Engineer: A phenylalanine on a strand beside the helices stands out at this site on a RelE/ParE family toxin from Flavobacterium sp. The binder is a nanobody, numbered sequentially along its chain.

Target: MRKVNFSETAVKNLEDIKFYLISKWAERIYENFKNKLKENINLIATNPEAFPKSDKNIFKCVLIKQITIFYRFNSTEIQILSLFDTRQNPLKINKIK

Starting binder: QVQLQESGGGLVQPGGSLRLSCAASGLTDVIAYIGWFRQAPGKEREFVAMINWDGGSTDYADSVKGRFTISRDNGKNTVYLQMDSLKPEDTAVYYCAASFVLDPRRRSEDIYSSWGQGTQVTVSS

Predicted starting complex, target first:
Amino acid sequence: MRKVNFSETAVKNLEDIKFYLISKWAERIYENFKNKLKENINLIATNPEAFPKSDKNIFKCVLIKQITIFYRFNSTEIQILSLFDTRQNPLKINKIK
Amino acid sequence: QVQLQESGGGLVQPGGSLRLSCAASGLTDVIAYIGWFRQAPGKEREFVAMINWDGGSTDYADSVKGRFTISRDNGKNTVYLQMDSLKPEDTAVYYCAASFVLDPRRRSEDIYSSWGQGTQVTVSS
């Protein structure tokens, strides 16, 4: 069993996504995103090795078509490193490391 | 990530009541569960109660069922533990904790990654 933590970068990413979805769409759209995020965090926690590697010891889980969760884990913890919109800025992927 | 602050502890006579508060701040949108745990001197920390952050479903340790009620303020980031019919055996430091995973093992402290500093509850005549 592994507990889940969020990095400072991941917290910022979530704040930005929330602001975008609520301001451009509606609060219910953000609620749907939030539900999908919680579901995928559970999938990661259940079997963190099942998702593709992005780099050495970093894994990726496609949350929705535009947003990918990047994480790492050990025997006791999963750390959510970032949530990244791969359509808008591919250079941000290189900064995760 | 999430900061948790307990309040409301104190000294109370057997049969009395207390209400503990757990104020959450920071990244509260991704909280899965808020749990209350307690630790008496010389004992391991034990589960007391939990609430699902979004759905409001709850679970209680058998030793407190019917006496304690966990709740969340509607639209607020505060969780309460109403403790009624208090007994000397309830004396402990009470901790609130947050989990970010919807694991069925919701009573296990191992899934809770953010913890408050604790508040002392003493039930004594």

Analyst: That residue is the target's Phe6, touched by the binder's Leu27, Val30 and Phe100. All structures and binding changes here are computed, with nothing measured at the bench. Each round alters the template, the best design so far.

Engineer: The binder's Asp54, in CDR2, forms a salt bridge with the target's Lys38. Good or bad for binding: p.Asp54Asn?

Analyst: Bad, by prediction. Asn54 only grazes Lys38. The amide is similar in size but uncharged, so losing the ion pair probably costs more than new contacts elsewhere repay.

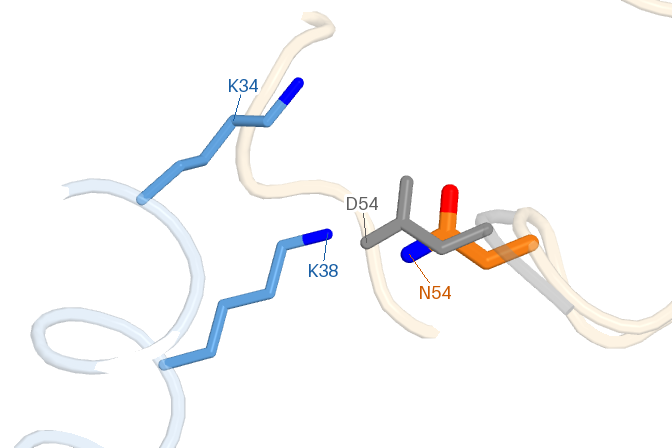
The p.Asp54Asn substitution with target Lys34 and Lys38, showing the old side chain in gray, the new in orange and target residues in blue. Each close-up shows one of several predicted models, with close polar atoms joined by dashes; only those that persist from model to model count as bonds in the text.

Engineer: In CDR3, Ile111 rests against the target's Met1. Would p.Ile111Val strengthen the grip?

Analyst: Yes, modelled binding strengthens, and this becomes the template. Val111 just brushes target Lys3, while binder Val30 gains target Leu37, and binder Val101 trades Asn42 for Val4 and Ala45. The shorter side chain may let the loops settle differently.

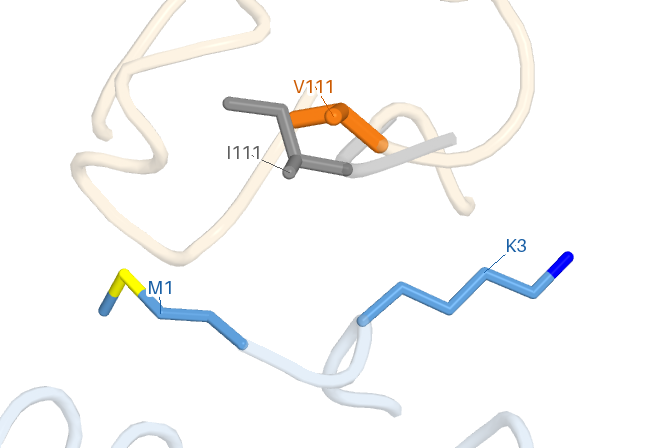
The p.Ile111Val substitution with target Met1 and Lys3.

Engineer: Should I prioritize p.Asp54Asn, p.Tyr112Phe and p.Ser113Asn together? Asp54 pairs with target Lys38, Tyr112 skims Lys3, and Ser113 touches Lys3 and hydrogen-bonds to Val4's backbone.

Analyst: No, predicted binding falls sharply. Asn54 hydrogen-bonds to Lys38, Phe112 has no lasting contact, and Asn113 keeps serine's contacts, adding a hydrogen bond to target Asn5. The missing charge plausibly contributes, but the other substitutions cannot be separated.

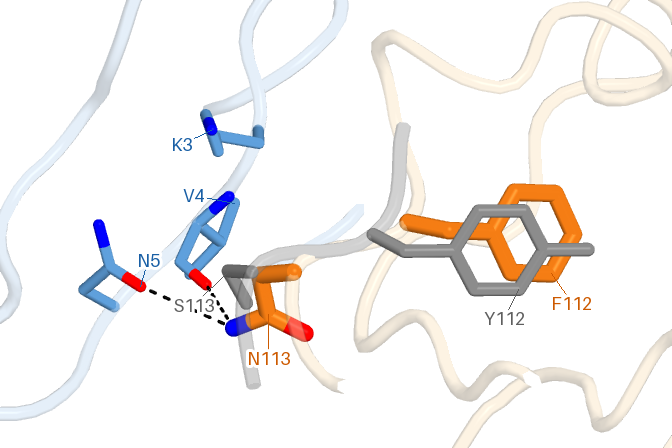
The p.Ser113Asn and p.Tyr112Phe substitutions with target Lys3, Val4 and Asn5.

Engineer: Leu27, in CDR1, lies against the target's Phe6, Val11 and Leu14. Is p.Leu27Pro neutral?

Analyst: Yes, computed binding is about the same, and the template stays. Pro27 retains only Val11, which suggests leucine's full hydrophobic reach is dispensable.

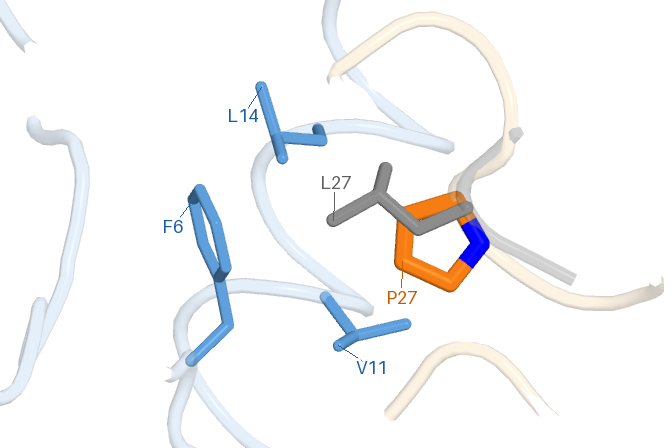
The p.Leu27Pro substitution with target Phe6, Val11 and Leu14.

Engineer: Take p.Leu27Tyr, p.Val30Leu and p.Val101His together. Leu27 covers that same patch, Val30 touches target Phe6 and Leu37, and Val101 touches Val4 and Ala45. Gain, loss, or wash?

Analyst: A predicted loss. Tyr27 leaves Phe6, reaches target Glu15 and hydrogen-bonds to Tyr30. Leu30 trades Leu37 for Leu14, and His101 adds a hydrogen bond to the target's Arg2 backbone. All three are larger, so crowding is possible, though no single culprit emerges.

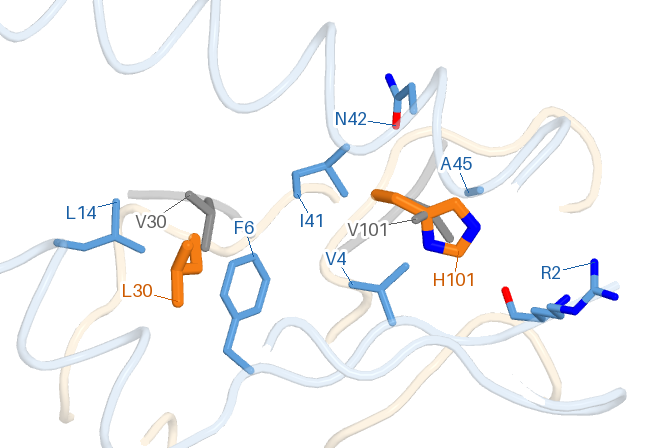
The p.Val101His and p.Val30Leu substitutions with target residues including Arg2, Val4, Phe6, Leu14 and Ala45.

Engineer: Asp29 pairs with target Lys18, hydrogen-bonds to Tyr30, touches Lys34 and makes a backbone hydrogen bond to Lys38. Leu102's backbone bonds to Asn42, and Tyr112 skims Lys3. Does combining p.Asp29Trp, p.Leu102Ile and p.Tyr112His enhance affinity?

Analyst: No, predicted affinity is greatly diminished. The binder cannot be placed reliably, so its contacts are unknown. Replacing a carboxylate among lysines with a bulky indole is a plausible cause, but it is not isolated.

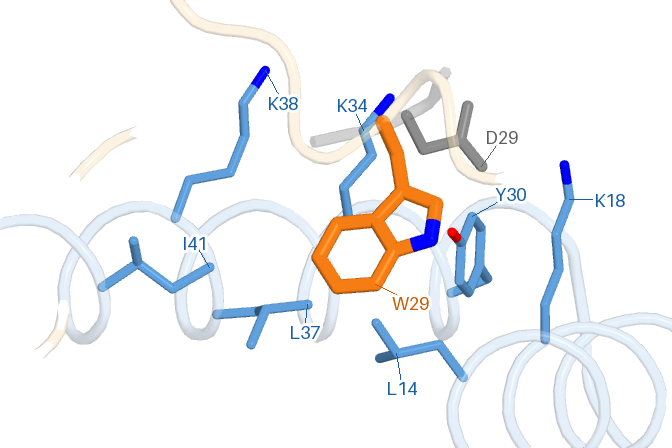
The p.Asp29Trp substitution, laid onto the earlier design's pose, with target residues including Lys18, Tyr30, Lys34 and Lys38.

Engineer: Phe100 sits against target Val4 and Phe6, while Thr28 and Glu109 make no stable contact. Good or bad: p.Thr28Val, p.Phe100Tyr and p.Glu109Pro together?

Analyst: Good, in the prediction, and all three enter the template. Tyr100 keeps the same partners, and Val28 and Pro109 stay off the target. Contacts don't explain the gain. Proline might stiffen CDR3, but credit belongs to the set.

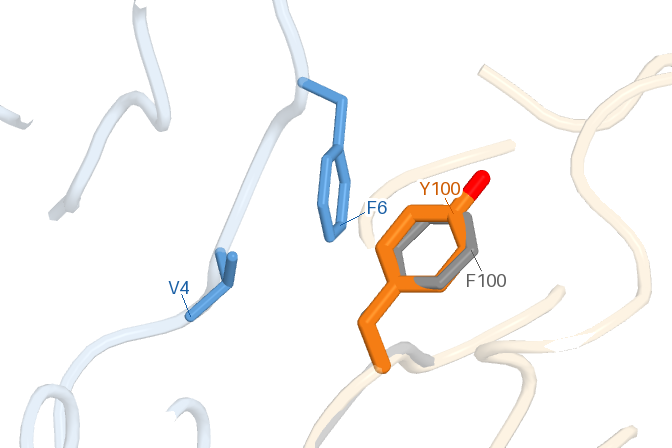
The p.Phe100Tyr substitution with target Val4 and Phe6.

Engineer: Gly55, in CDR2, has no regular target partner. Would p.Gly55Asp tighten the grip?

Analyst: No, modelled binding stays roughly where it is, as does the template. Asp55 finds no partner either, so its charge apparently goes unused.

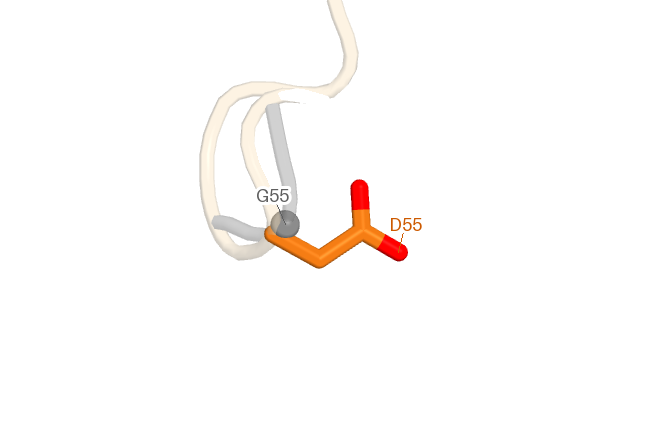
The p.Gly55Asp substitution, with no target residue close enough to draw.

Engineer: Asp110, in CDR3, only grazes target Lys3. Should I prioritize p.Asp110Glu?

Analyst: No particular reason; predicted binding is essentially unchanged, and Asp110 stays. Glutamate also just grazes Lys3, so the extra length seems to buy nothing.

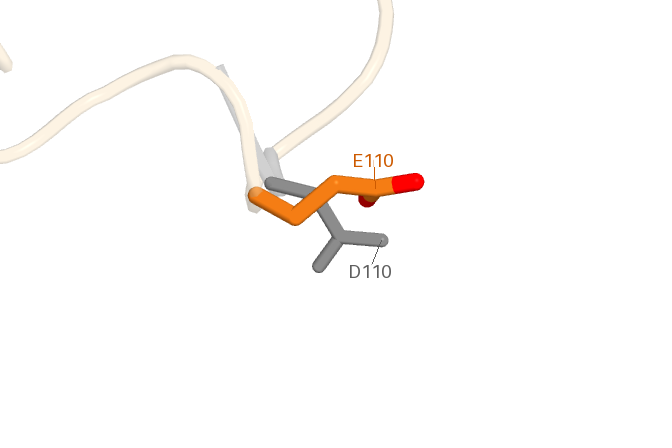
The p.Asp110Glu substitution, with no target residue close enough to draw.

Engineer: Val101 nestles against target Val4 and Ala45. Is p.Val101Pro neutral?

Analyst: No, it is predicted to be detrimental, so valine stays. Pro101 touches the same residues, leaving the drop unexplained by contacts. Its ring may constrain the backbone unfavorably beside Leu102.

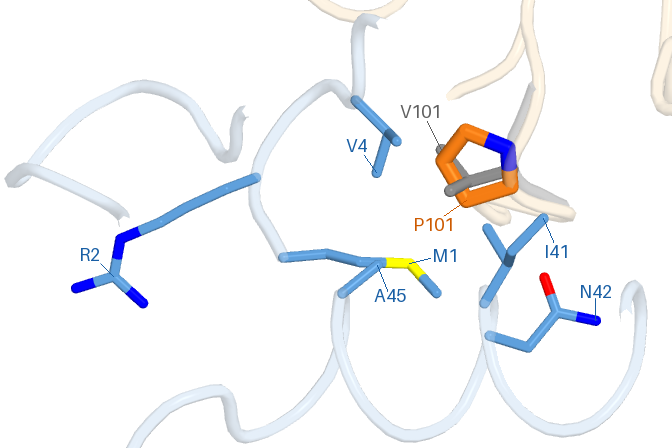
The p.Val101Pro substitution with target residues including Val4, Asn42 and Ala45.

Engineer: Back to Asp54 and its salt bridge with target Lys38. Quick check on p.Asp54Pro: gain, loss, or wash?

Analyst: A large computed loss. Pro54 has no steady hold on the target. As with asparagine, the charge is gone, and proline may also distort CDR2.

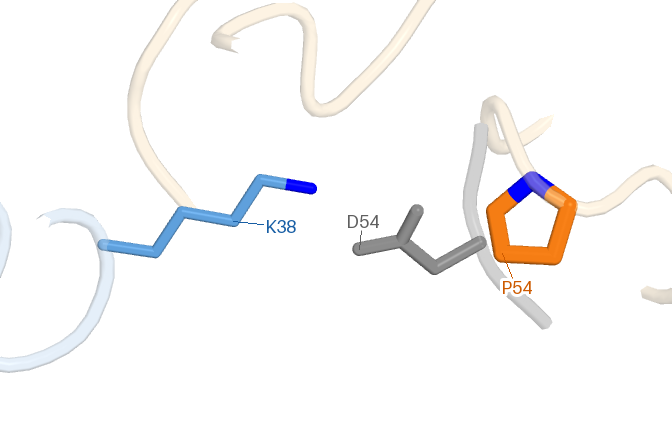
The p.Asp54Pro substitution with target Lys38.

Engineer: Ser113 hydrogen-bonds to the backbone of target Val4. Does p.Ser113Phe enhance affinity over the template?

Analyst: No, predicted affinity is diminished. Phe113 leans on target Lys3 and Asn5, but the backbone bond disappears. Nonpolar bulk seems a poor substitute for a small hydroxyl against this strand.

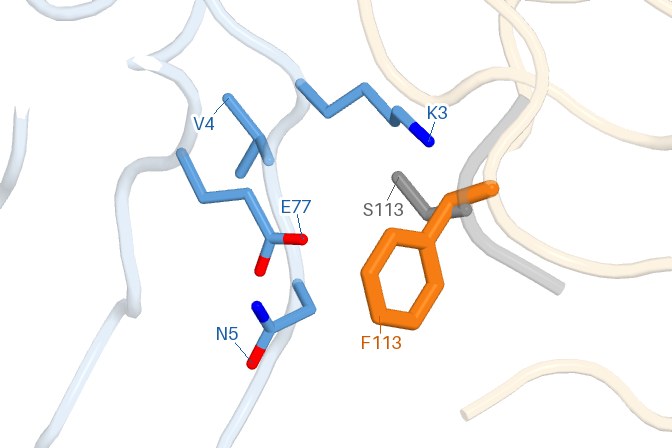
The p.Ser113Phe substitution with target Lys3, Val4, Asn5 and Glu77.

Engineer: Starting again from serine and its bond to Val4, is p.Ser113Arg good or bad?

Analyst: Very bad, by prediction, so serine stays. Arg113 touches Lys3 and hydrogen-bonds to Asn5, yet also loses Val4. Its length and its positive charge near Lys3 may both hurt.

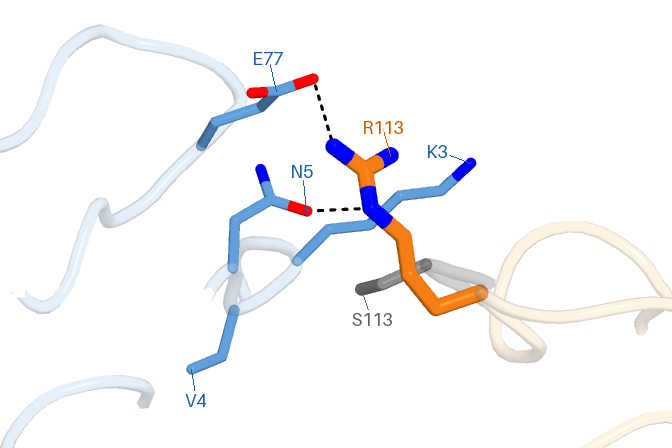
The p.Ser113Arg substitution with target Lys3, Val4, Asn5 and Glu77.

Engineer: Ser99, in CDR3, makes no persistent target contact. Would p.Ser99Asp strengthen the grip?

Analyst: Yes, modelled binding strengthens, and Asp99 joins the template. It stays off the target, but binder Asp29 gains a salt bridge to Lys34 and a backbone bond to Lys38, while some contacts with target Met1 and Leu37 go. The effect looks indirect, perhaps loop shape or attraction to a lysine-rich face. That Lys34 bridge also appears in weaker-predicted variants, so it is no sufficient explanation.

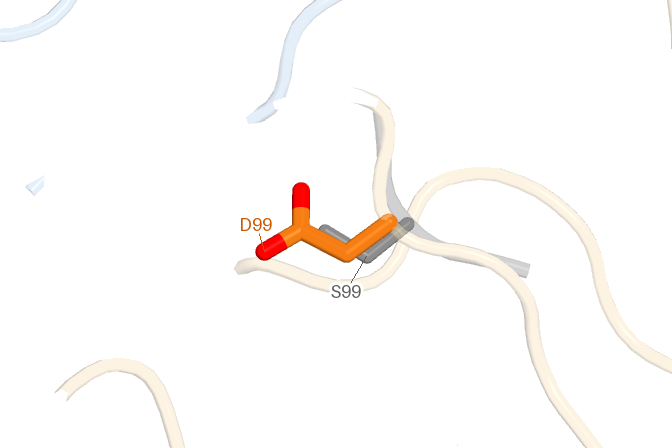
The p.Ser99Asp substitution, with no target residue close enough to draw.

Engineer: Val101 now touches target Val4, Asn42 and Ala45. Should I prioritize p.Val101His alone?

Analyst: No, predicted binding falls steeply. His101 exchanges Val4 for Met1, and binder Asp29 loses its Lys34 bridge. A larger, polar ring probably fits poorly here, consistent with the earlier histidine combination.

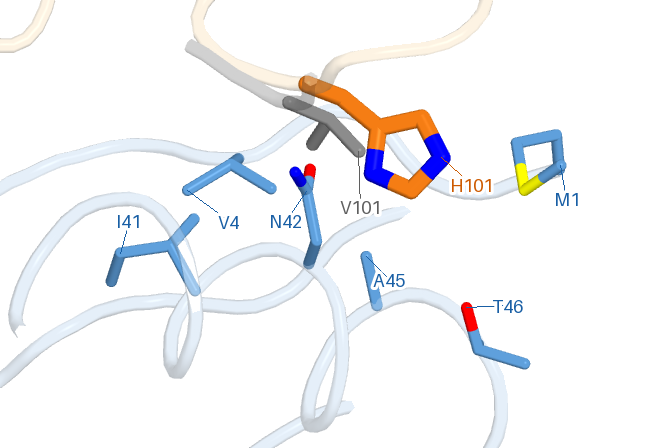
The p.Val101His substitution with target residues including Met1, Val4, Asn42 and Ala45.

Engineer: Val30 touches target Phe6, Trp53 brushes Lys38, and Leu102's backbone bonds to Asn42. Is combining p.Val30Pro, p.Trp53Phe and p.Leu102Ala neutral?

Analyst: No, it is predicted to be severely detrimental, with no trustworthy placement of the binder. Proline could disturb CDR1 beside Asp29, but all three CDRs change at once, so the cause stays open.

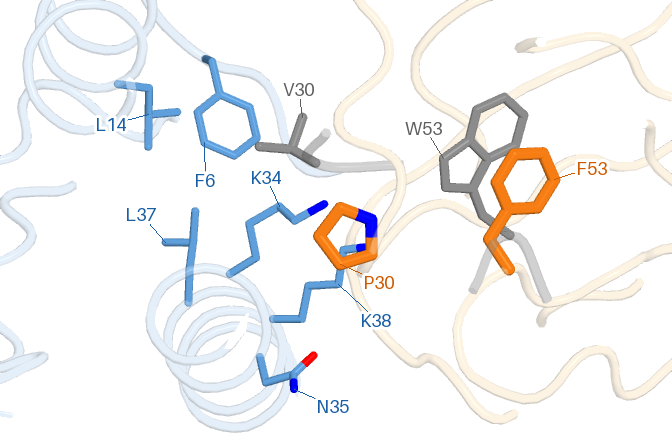
The p.Val30Pro and p.Trp53Phe substitutions, laid onto the earlier design's pose, with target residues including Phe6, Leu37 and Lys38.

Engineer: The binder's Val28, Ile34 and Ser108 all lack stable target contacts. Gain, loss, or wash for p.Val28Thr, p.Ile34Met and p.Ser108Arg together?

Analyst: A large predicted loss. The replacements stay off the target too. Binder Val30 gains Leu37 and Ile41, but Gln1 loses its bond to target Asn5, Leu27 loses Val11, and Asp29 loses its Lys34 bridge. The loops may shift, though no one substitution can be blamed.

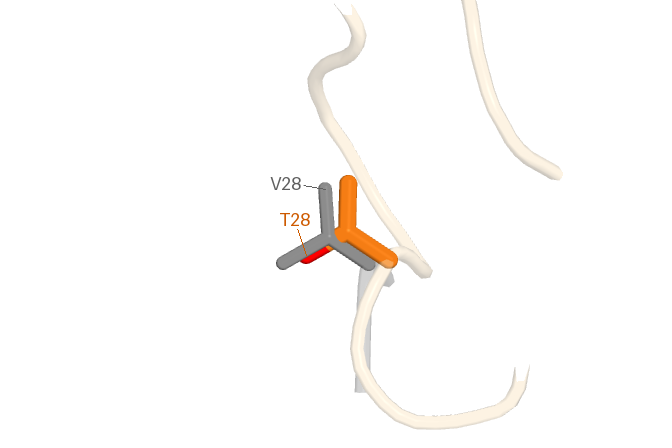
The p.Val28Thr substitution, with no target residue close enough to draw.

Engineer: Which design comes out best?

Analyst: The one carrying p.Thr28Val, p.Ser99Asp, p.Phe100Tyr, p.Glu109Pro and p.Ile111Val. It is predicted to bind far better than the start, with a confidently modelled interface.

Final binder: QVQLQESGGGLVQPGGSLRLSCAASGLVDVIAYIGWFRQAPGKEREFVAMINWDGGSTDYADSVKGRFTISRDNGKNTVYLQMDSLKPEDTAVYYCAADYVLDPRRRSPDVYSSWGQGTQVTVSS

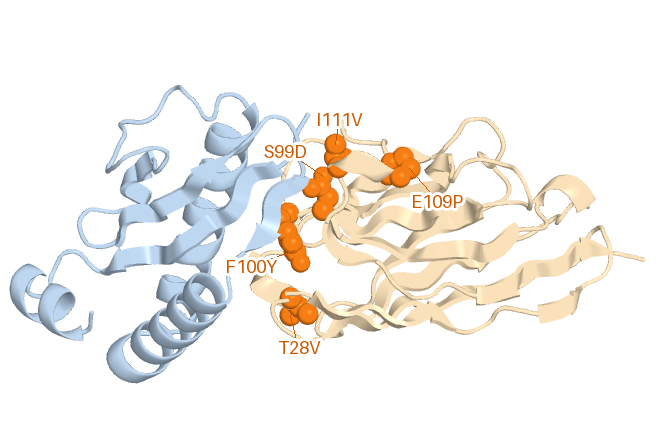
The final complex, with the target pale blue, the binder pale orange and side chains that differ from the start as orange spheres.

Engineer: So what does this target want from a binder?

Analyst: The predictions favor carboxylates facing its lysines: Asp54 for Lys38, and Asp29 for Lys18 and Lys34, although Asp29 is never changed alone. They favor keeping hydrophobic cover over the target's Phe6, from Leu27, Val30 and Tyr100, with proline tolerated at 27. Position 101 suits a compact valine against Val4, Asn42 and Ala45, beside Leu102's backbone bond to Asn42. Position 113 suits a small serine bonding to Val4's backbone. Valine at 111 and aspartate at 99 help, probably indirectly.

They disfavor removing the charge at 54, histidine or proline at 101, and bulky residues at 113, even when those add contacts.